# Designing a minibinder against an Agrococcus diphosphokinase

Target, Agrococcus 2-amino-4-hydroxy-6-hydroxymethyldihydropteridine diphosphokinase: MLREAEAVLSIGANLGDRAALVRRAIDLLDRAPGIRVTARSGLWESPAWKPDGADGAPDYVNAVAIVRTTLEPLALLHAVHAIEDALGRVRLERFGDRTMDVDVVAYDRVASDDPVLTLPHPRAHERQFVLQPWLELQPDAELPGHGGIAELAEYAHGDVWPYREARA

Starting binder, 63 residues: MKEEYERKVSVLREIAKSALNSDDVEEFEEILKFWLKVLGFPPEAFEFFKRKYEEALKEKKKQ

In silico complex, binder last:
């Protein structure tokens, strides 16, 4: 008998039409067998490290999605990797490859130190680009082993701001 | 080149291994079709990958 779990996923893109890519990744998740998106955050923007000069990486666009899934944690990881491969494979600019990242932040309250898939994600508790979009959806959520995400967001590092659509 | 294809096949293999926990052949086929399309394989590839994994399904049922 397959059980349903709740997972928190973080999605980011920093090349190409970043907003469209993040939205498309979440749409694919919702259509994937055994995965159903129950909530998705607005889009947020965060800086990538940029040296002085023109060659720095562009800012990321980030979102969080809450899903219900019948997939075990490793199977869910493979599904998100397939989406990264499908959407992050297009090389468009000399600033390096288009980057699409989908991370499994939490899977119910599972704790695991498996190096293939550490749960909860080992750095989520310190990342504003994870915590702020997640807080938008589940203000009372807790990250196993770290506490409430509202409190974590008070101390997390990094700048993050709401993404603004370009005027058409 | 062949590296992109091999990575996609590796990802597909891991997805298929997870799906083999189901005894439902139609569910397995739907999972395979979905991910083949997402990974950019042509529709003709379905029969190739289905045949490749059919023996694994039969072996699992005998265990």
């Amino acid at each position: 008998m397959l059980r349903e779990a709740e997972a928190v996923l973080s999605i980011g893109a920093n090349l190409g039409d970043r907003a469209a890519l993040v939205r498309r990744a979440i749409d694919l998740l919702d259509r994937a067998p055994g995965i159903r998106v129950t909530a998705r955050s607005g889009l947020w923007e965060s800086p990538a490290w940029k040296p002085d000069g023109a060659d720095g990486a562009p800012d990321y666009v980030n979102a969080v999605a809450i899903v219900r899934t019948t997939l075990e944690p490793l199977a869910l990881l493979h599904a998100v990797h397939a989406i990264e491969d499908a959407l992050g494979r297009v090389r468009l600019e000399r600033f390096g490859d288009r980057t699409m990242d989908v991370d499994v932040v939490a899977y119910d309250r599972v704790a695991s130190d498996d190096p293939v898939l550490t749960l909860p994600h080992p750095r989520a508790h310190e990342r504003q680009f994870v915590l702020q979009p997640w807080l938008e959806l589940q203000p009372d959520a807790e990250l196993p082993g770290h506490g409430g995400i509202a409190e974590l967001a008070e101390y997390a590092h990094g700048d993050v701001w709401p993404y603004r659509e370009a005027r058409a | 080149m062949k590296e992109e294809y091999e990575r996609k096949v590796s990802v597909l293999r891991e997805i298929a291994k997870s799906a083999l926990n189901s005894d439902d052949v139609e569910e397995f086929e739907e999972i395979l079709k979905f991910w083949l399309k997402v990974l950019g394989f042509p529709p003709e590839a379905f029969e190739f990958f289905k045949r490749k994994y059919e023996e694994a399904l039969k072996e699992k049922k005998k265990q």

The site centers on a target helix bearing His78, Ala79, Ala82, Ile83 and Asp85, flanked by Arg89 and by Arg31, Ala32 and Pro33. The binder's first helix meets His78, Ala82, Asp85 and Arg89, while its second covers the mostly nonpolar surface from Pro33 to Ile83.

All structures are computed, and every statement about binding comes from a prediction rather than a measurement. Each round mutates the reference, the best design so far.

Round 1. What does R7Q do in the binder's first helix? Prediction: it ranks worse. Arg7 forms a salt bridge with target Asp85 and lies against Arg89, despite their like charges. Neutral glutamine cannot form that bridge, and the variant has no reliable pose.

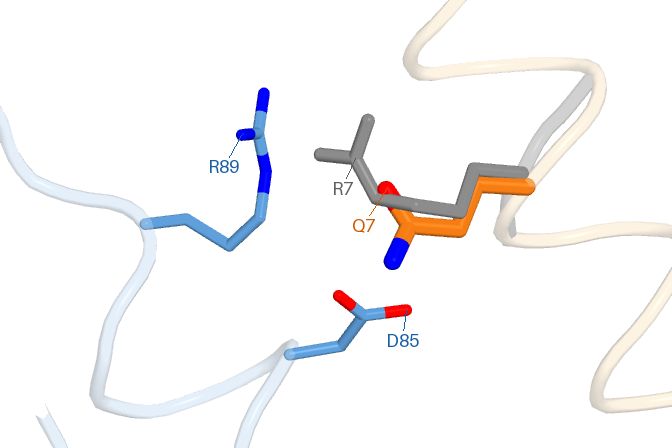
R7Q on the reference pose near Asp85 and Arg89, with the old side chain gray, the new one orange and target residues blue. These views use one predicted model apiece and draw its polar contacts as dashes; the text counts only contacts that most of the models share.

Round 2. How does R7G fare? Prediction: affinity is far lower, and the binder's placement is uncertain. Glycine offers Asp85 nothing, and its flexibility may also loosen the helix.

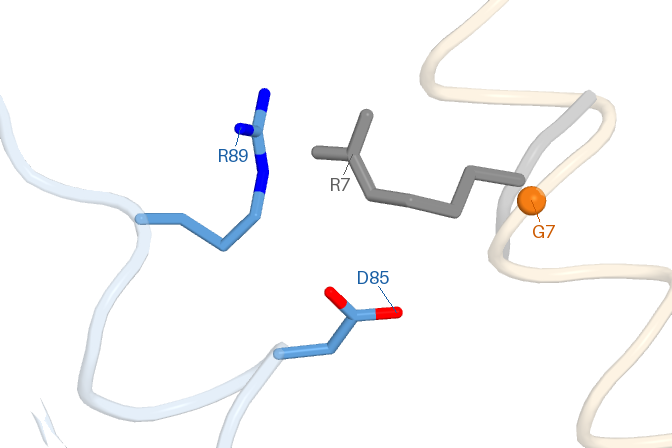
R7G on the reference pose, beside target Asp85 and Arg89.

Round 3. What about W35F, in the second helix? Prediction: binding weakens. Trp35 spreads over target Ala32, Ala79, Ala82 and Ile83. The smaller phenyl ring probably covers less of this nonpolar patch, though no dependable pose confirms it.

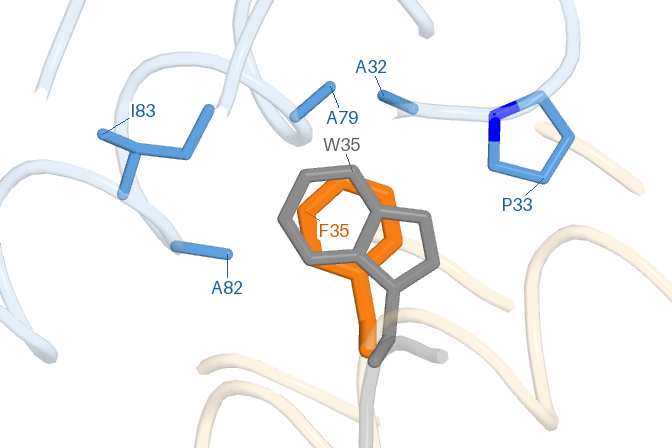
W35F with target Ala32, Pro33, Ala79, Ala82 and Ile83.

Round 4. What follows from R7G/F34V/L39V? Prediction: the design ranks far worse, with no trustworthy pose. Besides removing the salt bridge, it shrinks Phe34, which rests on target Arg31, Ala32 and Pro33, and Leu39, which rests on Ala82. R7G alone already ranks far worse, so the valines cannot be judged.

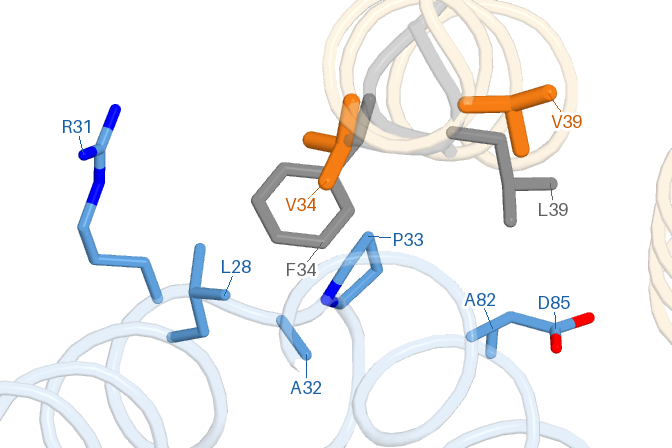
F34V/L39V on the reference pose, with target Leu28, Arg31, Ala32, Pro33, Ala82 and Asp85.

Round 5. Where does R7N rank? Prediction: worse than the reference, and the pose is unresolved. Asparagine is short and uncharged, so it probably cannot replace arginine's pairing with Asp85.

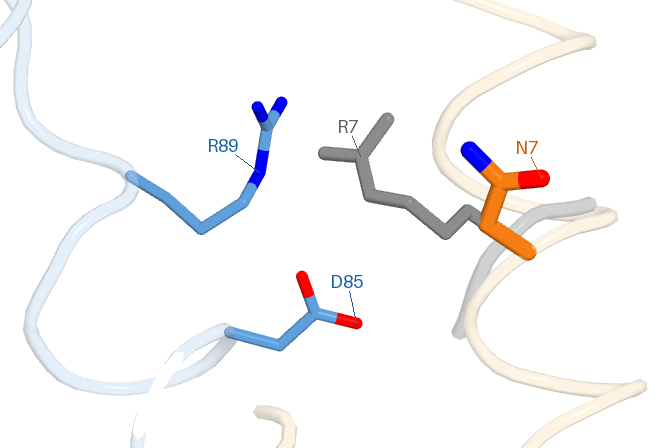
R7N on the reference pose, near target Asp85 and Arg89.

Round 6. What does reversing the charge with R7E do? Prediction: affinity is lower, with no firm pose. Glutamate could attract target Arg89 but would repel Asp85, which suggests that Asp85 is the more important partner.

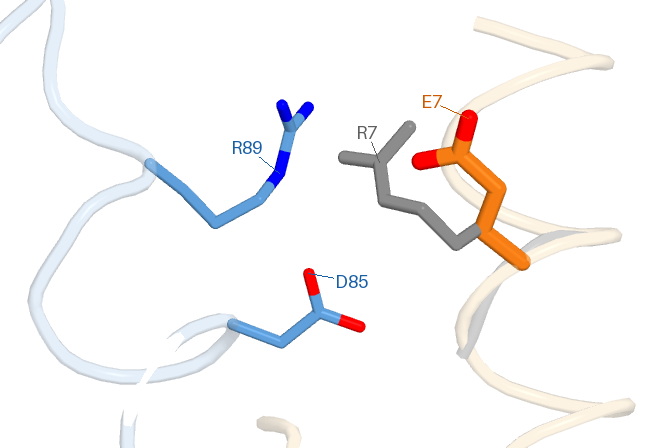
R7E on the reference pose, with target Asp85 and Arg89.

Round 7. And the nonpolar R7I? Prediction: it weakens binding and leaves the placement uncertain. Isoleucine offers packing but no charge to answer Asp85, a lack shared by every replacement so far.

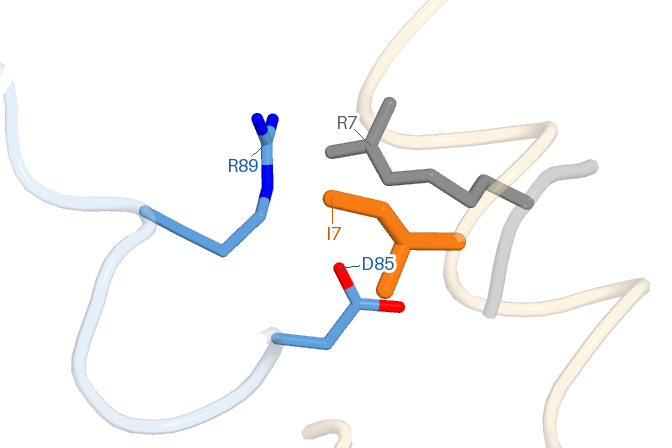
R7I on the reference pose, next to target Asp85 and Arg89.

Round 8. What happens with D24N, in a binder loop? Prediction: affinity is higher, and this becomes the reference. A negative charge is removed, but neither residue touches the target consistently, so the contacts do not explain the gain.

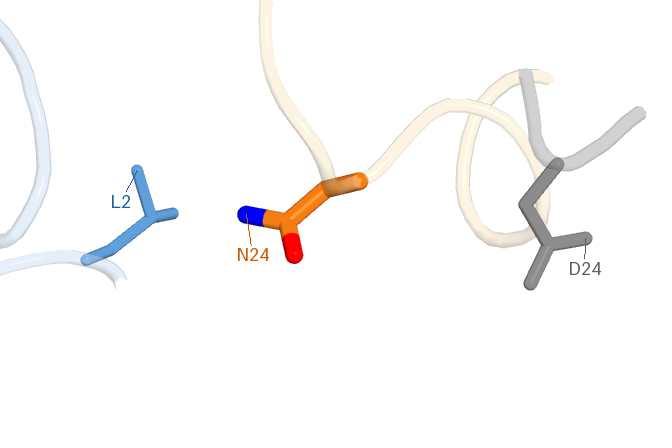
D24N near target Leu2, with the old binder laid onto the new pose.

Round 9. How does W35F behave alongside D24N? Prediction: it ranks far worse, again without a reliable pose. Tryptophan's broad contact with target Ala32, Ala79, Ala82 and Ile83 appears to matter in both backgrounds.

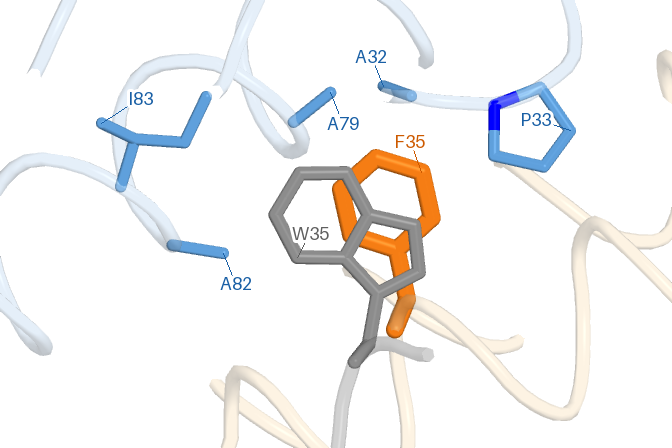
W35F beside target Ala32, Pro33, Ala79, Ala82 and Ile83.

Round 10. What comes of R7D/K8R/F34L? Prediction: binding is much weaker and the pose uncertain. Aspartate replaces the Arg7 salt bridge with a charge like that of target Asp85, which Lys8 only grazes in the reference. Position 34 also loses the ring that covers Arg31, Ala32 and Pro33. No single mutation can be blamed.

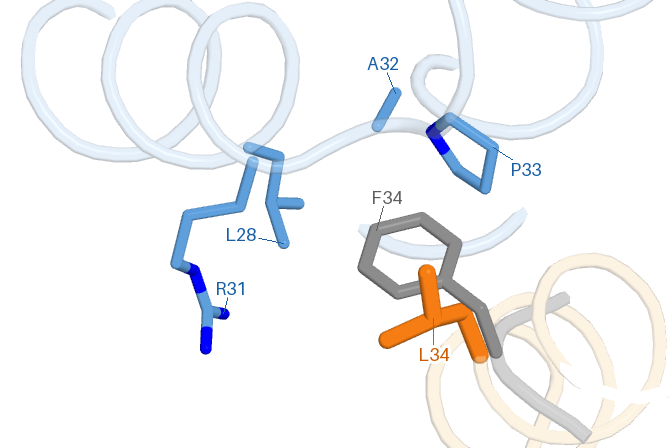
F34L on the reference pose, with target Leu28, Arg31, Ala32 and Pro33.

Round 11. What is the effect of W35I? Prediction: affinity is far lower, and no dependable pose emerges. Isoleucine is nonpolar but compact, so spanning the patch from target Ala32 to Ile83 seems to take more than hydrophobicity.

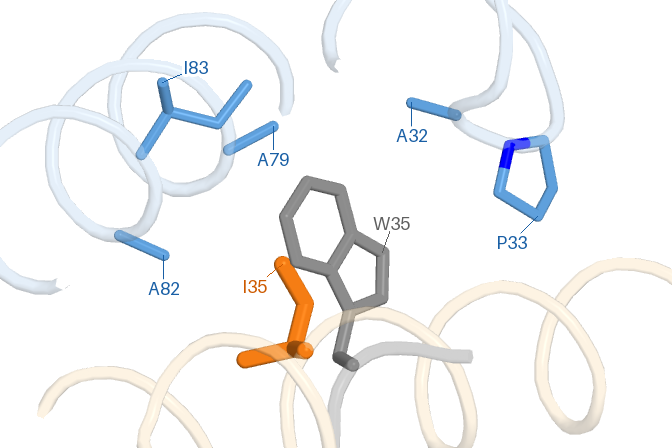
W35I among target Ala32, Pro33, Ala79, Ala82 and Ile83.

Round 12. How does V11I/E14K/I15L fare in the first helix? Prediction: it strengthens binding and becomes the reference. Ile11 keeps valine's contact with target Ala82 and also reaches Asp85. Lys14 lies against His78, as glutamate did, and Leu15 adds Ala79 to its His78 contact. Binder Leu39 now touches Asp85 too. Fuller packing is a plausible cause, but the mutations share the credit.

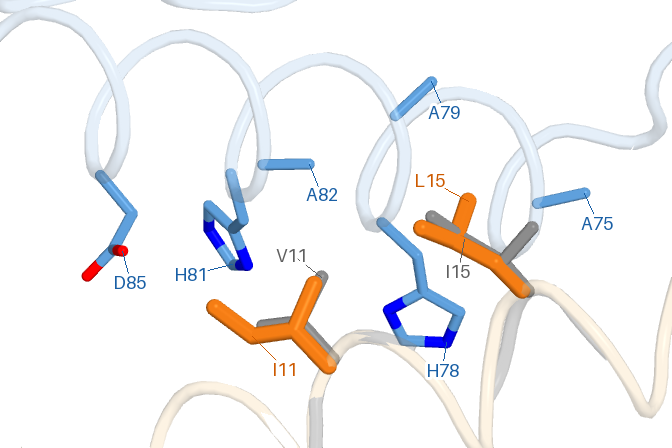
V11I/I15L with target Ala75, His78, Ala79, His81, Ala82 and Asp85.

Round 13. What does R7K/K8A/V38A do? Prediction: it ranks far worse. In the reference, Arg7 and Lys8 both form salt bridges with target Asp85. Lys7 touches Asp85 without bridging, and Ala8 only brushes it. Ala38 settles on Leu28, which valine grazed, and binder Leu39 gains Ala86. The lost bridges probably outweigh that packing, though no mutation is isolated.

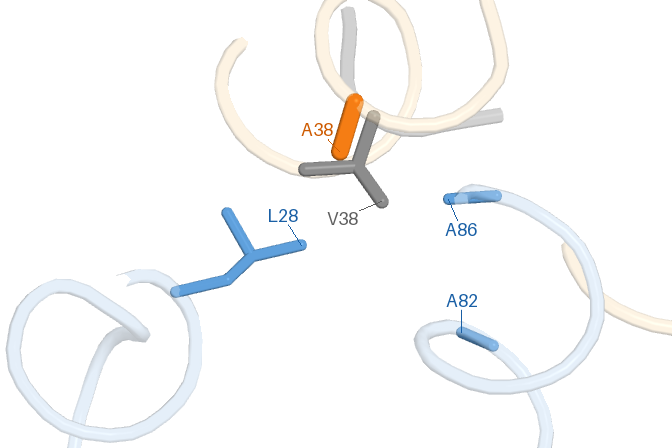
V38A with target Leu28, Ala82 and Ala86.

Round 14. What about R7N/K8L/K14A? Prediction: affinity is lower. Asn7 scarcely reaches target Asp85, Leu8 makes no lasting contact, and binder Ile11 and Leu39 lose Asp85 as well. Ala14 still touches His78, so the losses around Asp85 are the likelier cause.

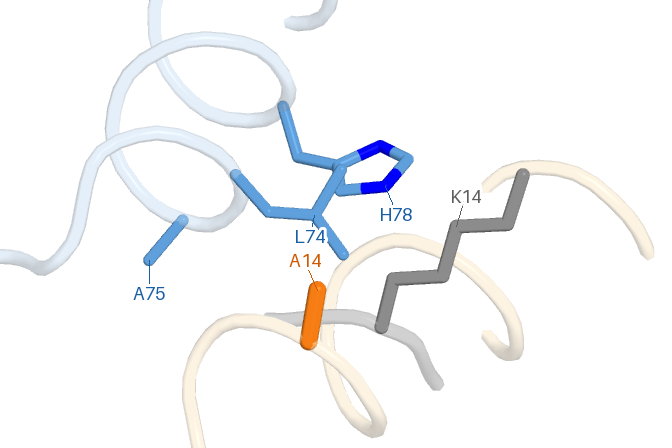
K14A with target Leu74, Ala75 and His78.

Round 15. How does L15R rank? Prediction: far worse, with no trustworthy pose. Leu15 sits against target His78 and Ala79, where a long, charged side chain would probably be crowded and lack an acidic partner.

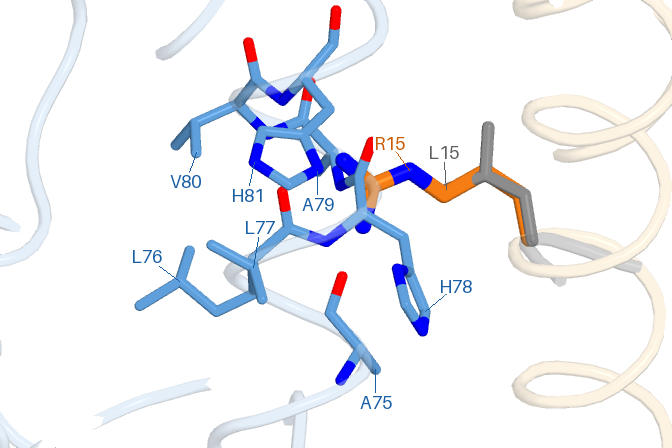
L15R on the reference pose, beside target residues Ala75 through His81.

Round 16. What changes with W35Y? Prediction: binding weakens. Tyrosine keeps target Ala79 and Ala82 but loses Ala32, Pro33 and Ile83. Along with the phenylalanine and isoleucine results, this suggests that the patch needs tryptophan's breadth.

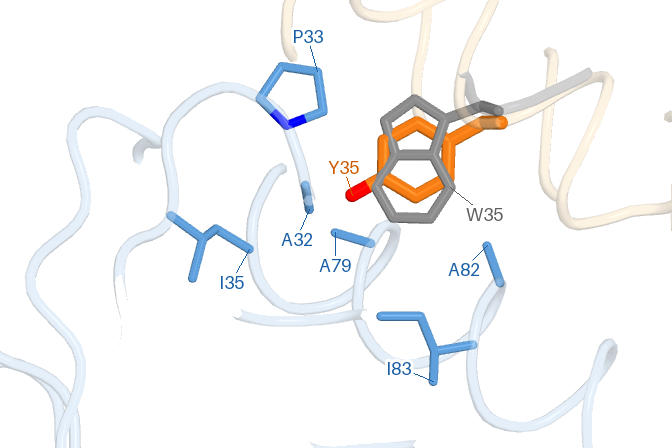
W35Y with target Ala32, Pro33, Ile35, Ala79, Ala82 and Ile83.

Round 17. What does the loop mutation E27N do? Prediction: it ranks better and becomes the reference. Like D24N, it removes a negative charge at a position without steady target contact, and the interface offers no explanation.

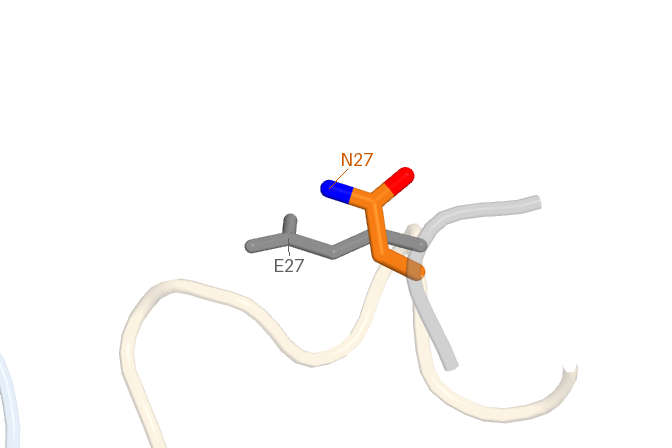
E27N, with no target residue close enough to draw.

Round 18. What results from S22E/I31T/L36S? Prediction: affinity is lower. Glu22 newly skims target Thr70, Leu71, Glu72 and Ala75, while position 36 has no steady contact before or after. Thr31 only brushes Pro33, where isoleucine packed, and binder Trp35 loses Pro33 as Glu30 gains it. Poorer nonpolar cover of the proline may contribute, but the effects cannot be separated.

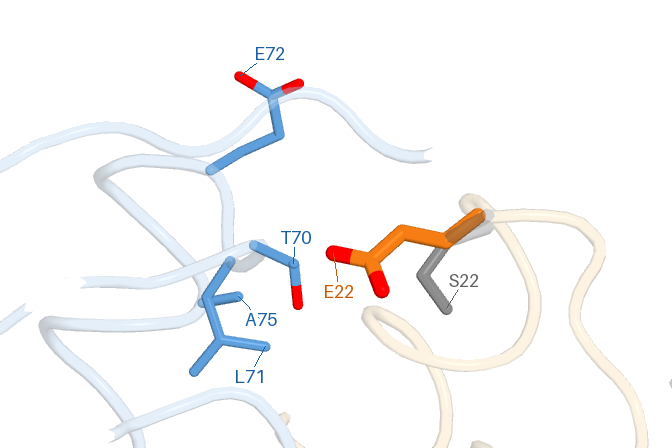
S22E with target Thr70, Leu71, Glu72 and Ala75.

Round 19. What about F46Y, in the third helix? Prediction: the ranking is essentially unchanged, and the reference stays. Neither ring makes lasting target contact, consistent with the added hydroxyl mattering little.

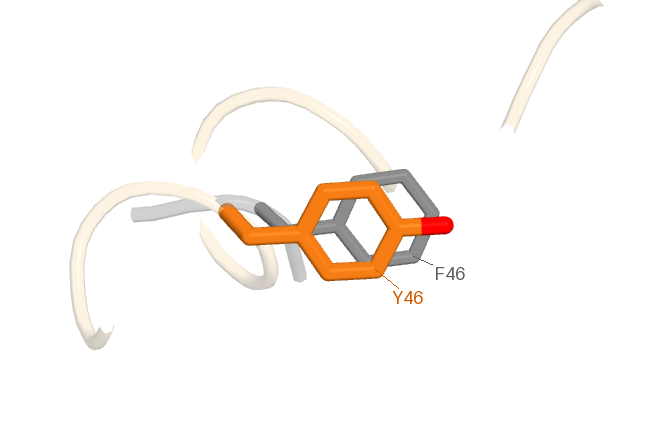
F46Y, with no target residue within drawing range.

The best design is that of round 17, carrying V11I/E14K/I15L/D24N/E27N. It ranks far better than the start and has a confidently predicted interface.

Final binder: MKEEYERKVSILRKLAKSALNSDNVENFEEILKFWLKVLGFPPEAFEFFKRKYEEALKEKKKQ

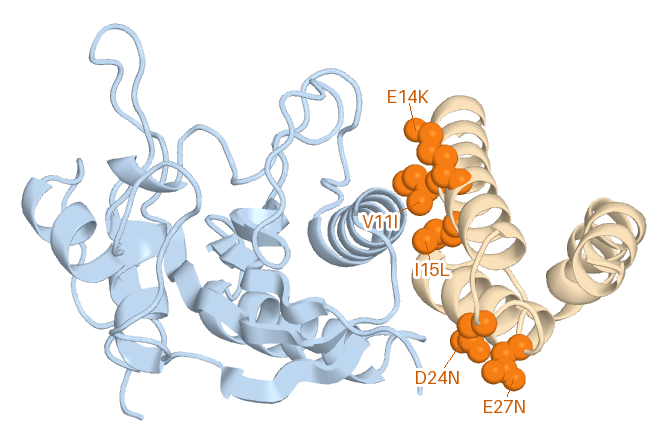
The final complex, with the target pale blue, the binder pale orange and side chains that differ from the start as orange spheres.

For this target, the predictions favor positive charge facing Asp85, supplied by binder Arg7 and Lys8, and a broad Trp35 across Ala32, Pro33, Ala79, Ala82 and Ile83. Nonpolar binder residues surround these anchors: Ile11 and Leu39 on Ala82 and Asp85, Leu15 on His78 and Ala79, Ile31 on Pro33, and Phe34 on Arg31 through Pro33. Of these, only position 15 is tested alone. Binder Lys14 also lies against His78, and Ser18 hydrogen-bonds to it while touching Ala75. Asparagine is favored over the acidic residues at binder positions 24 and 27, for reasons the contacts leave open. The predictions argue against neutral or acidic residues at position 7, smaller side chains at 35, arginine at 15, and combinations that give up the salt bridges to Asp85.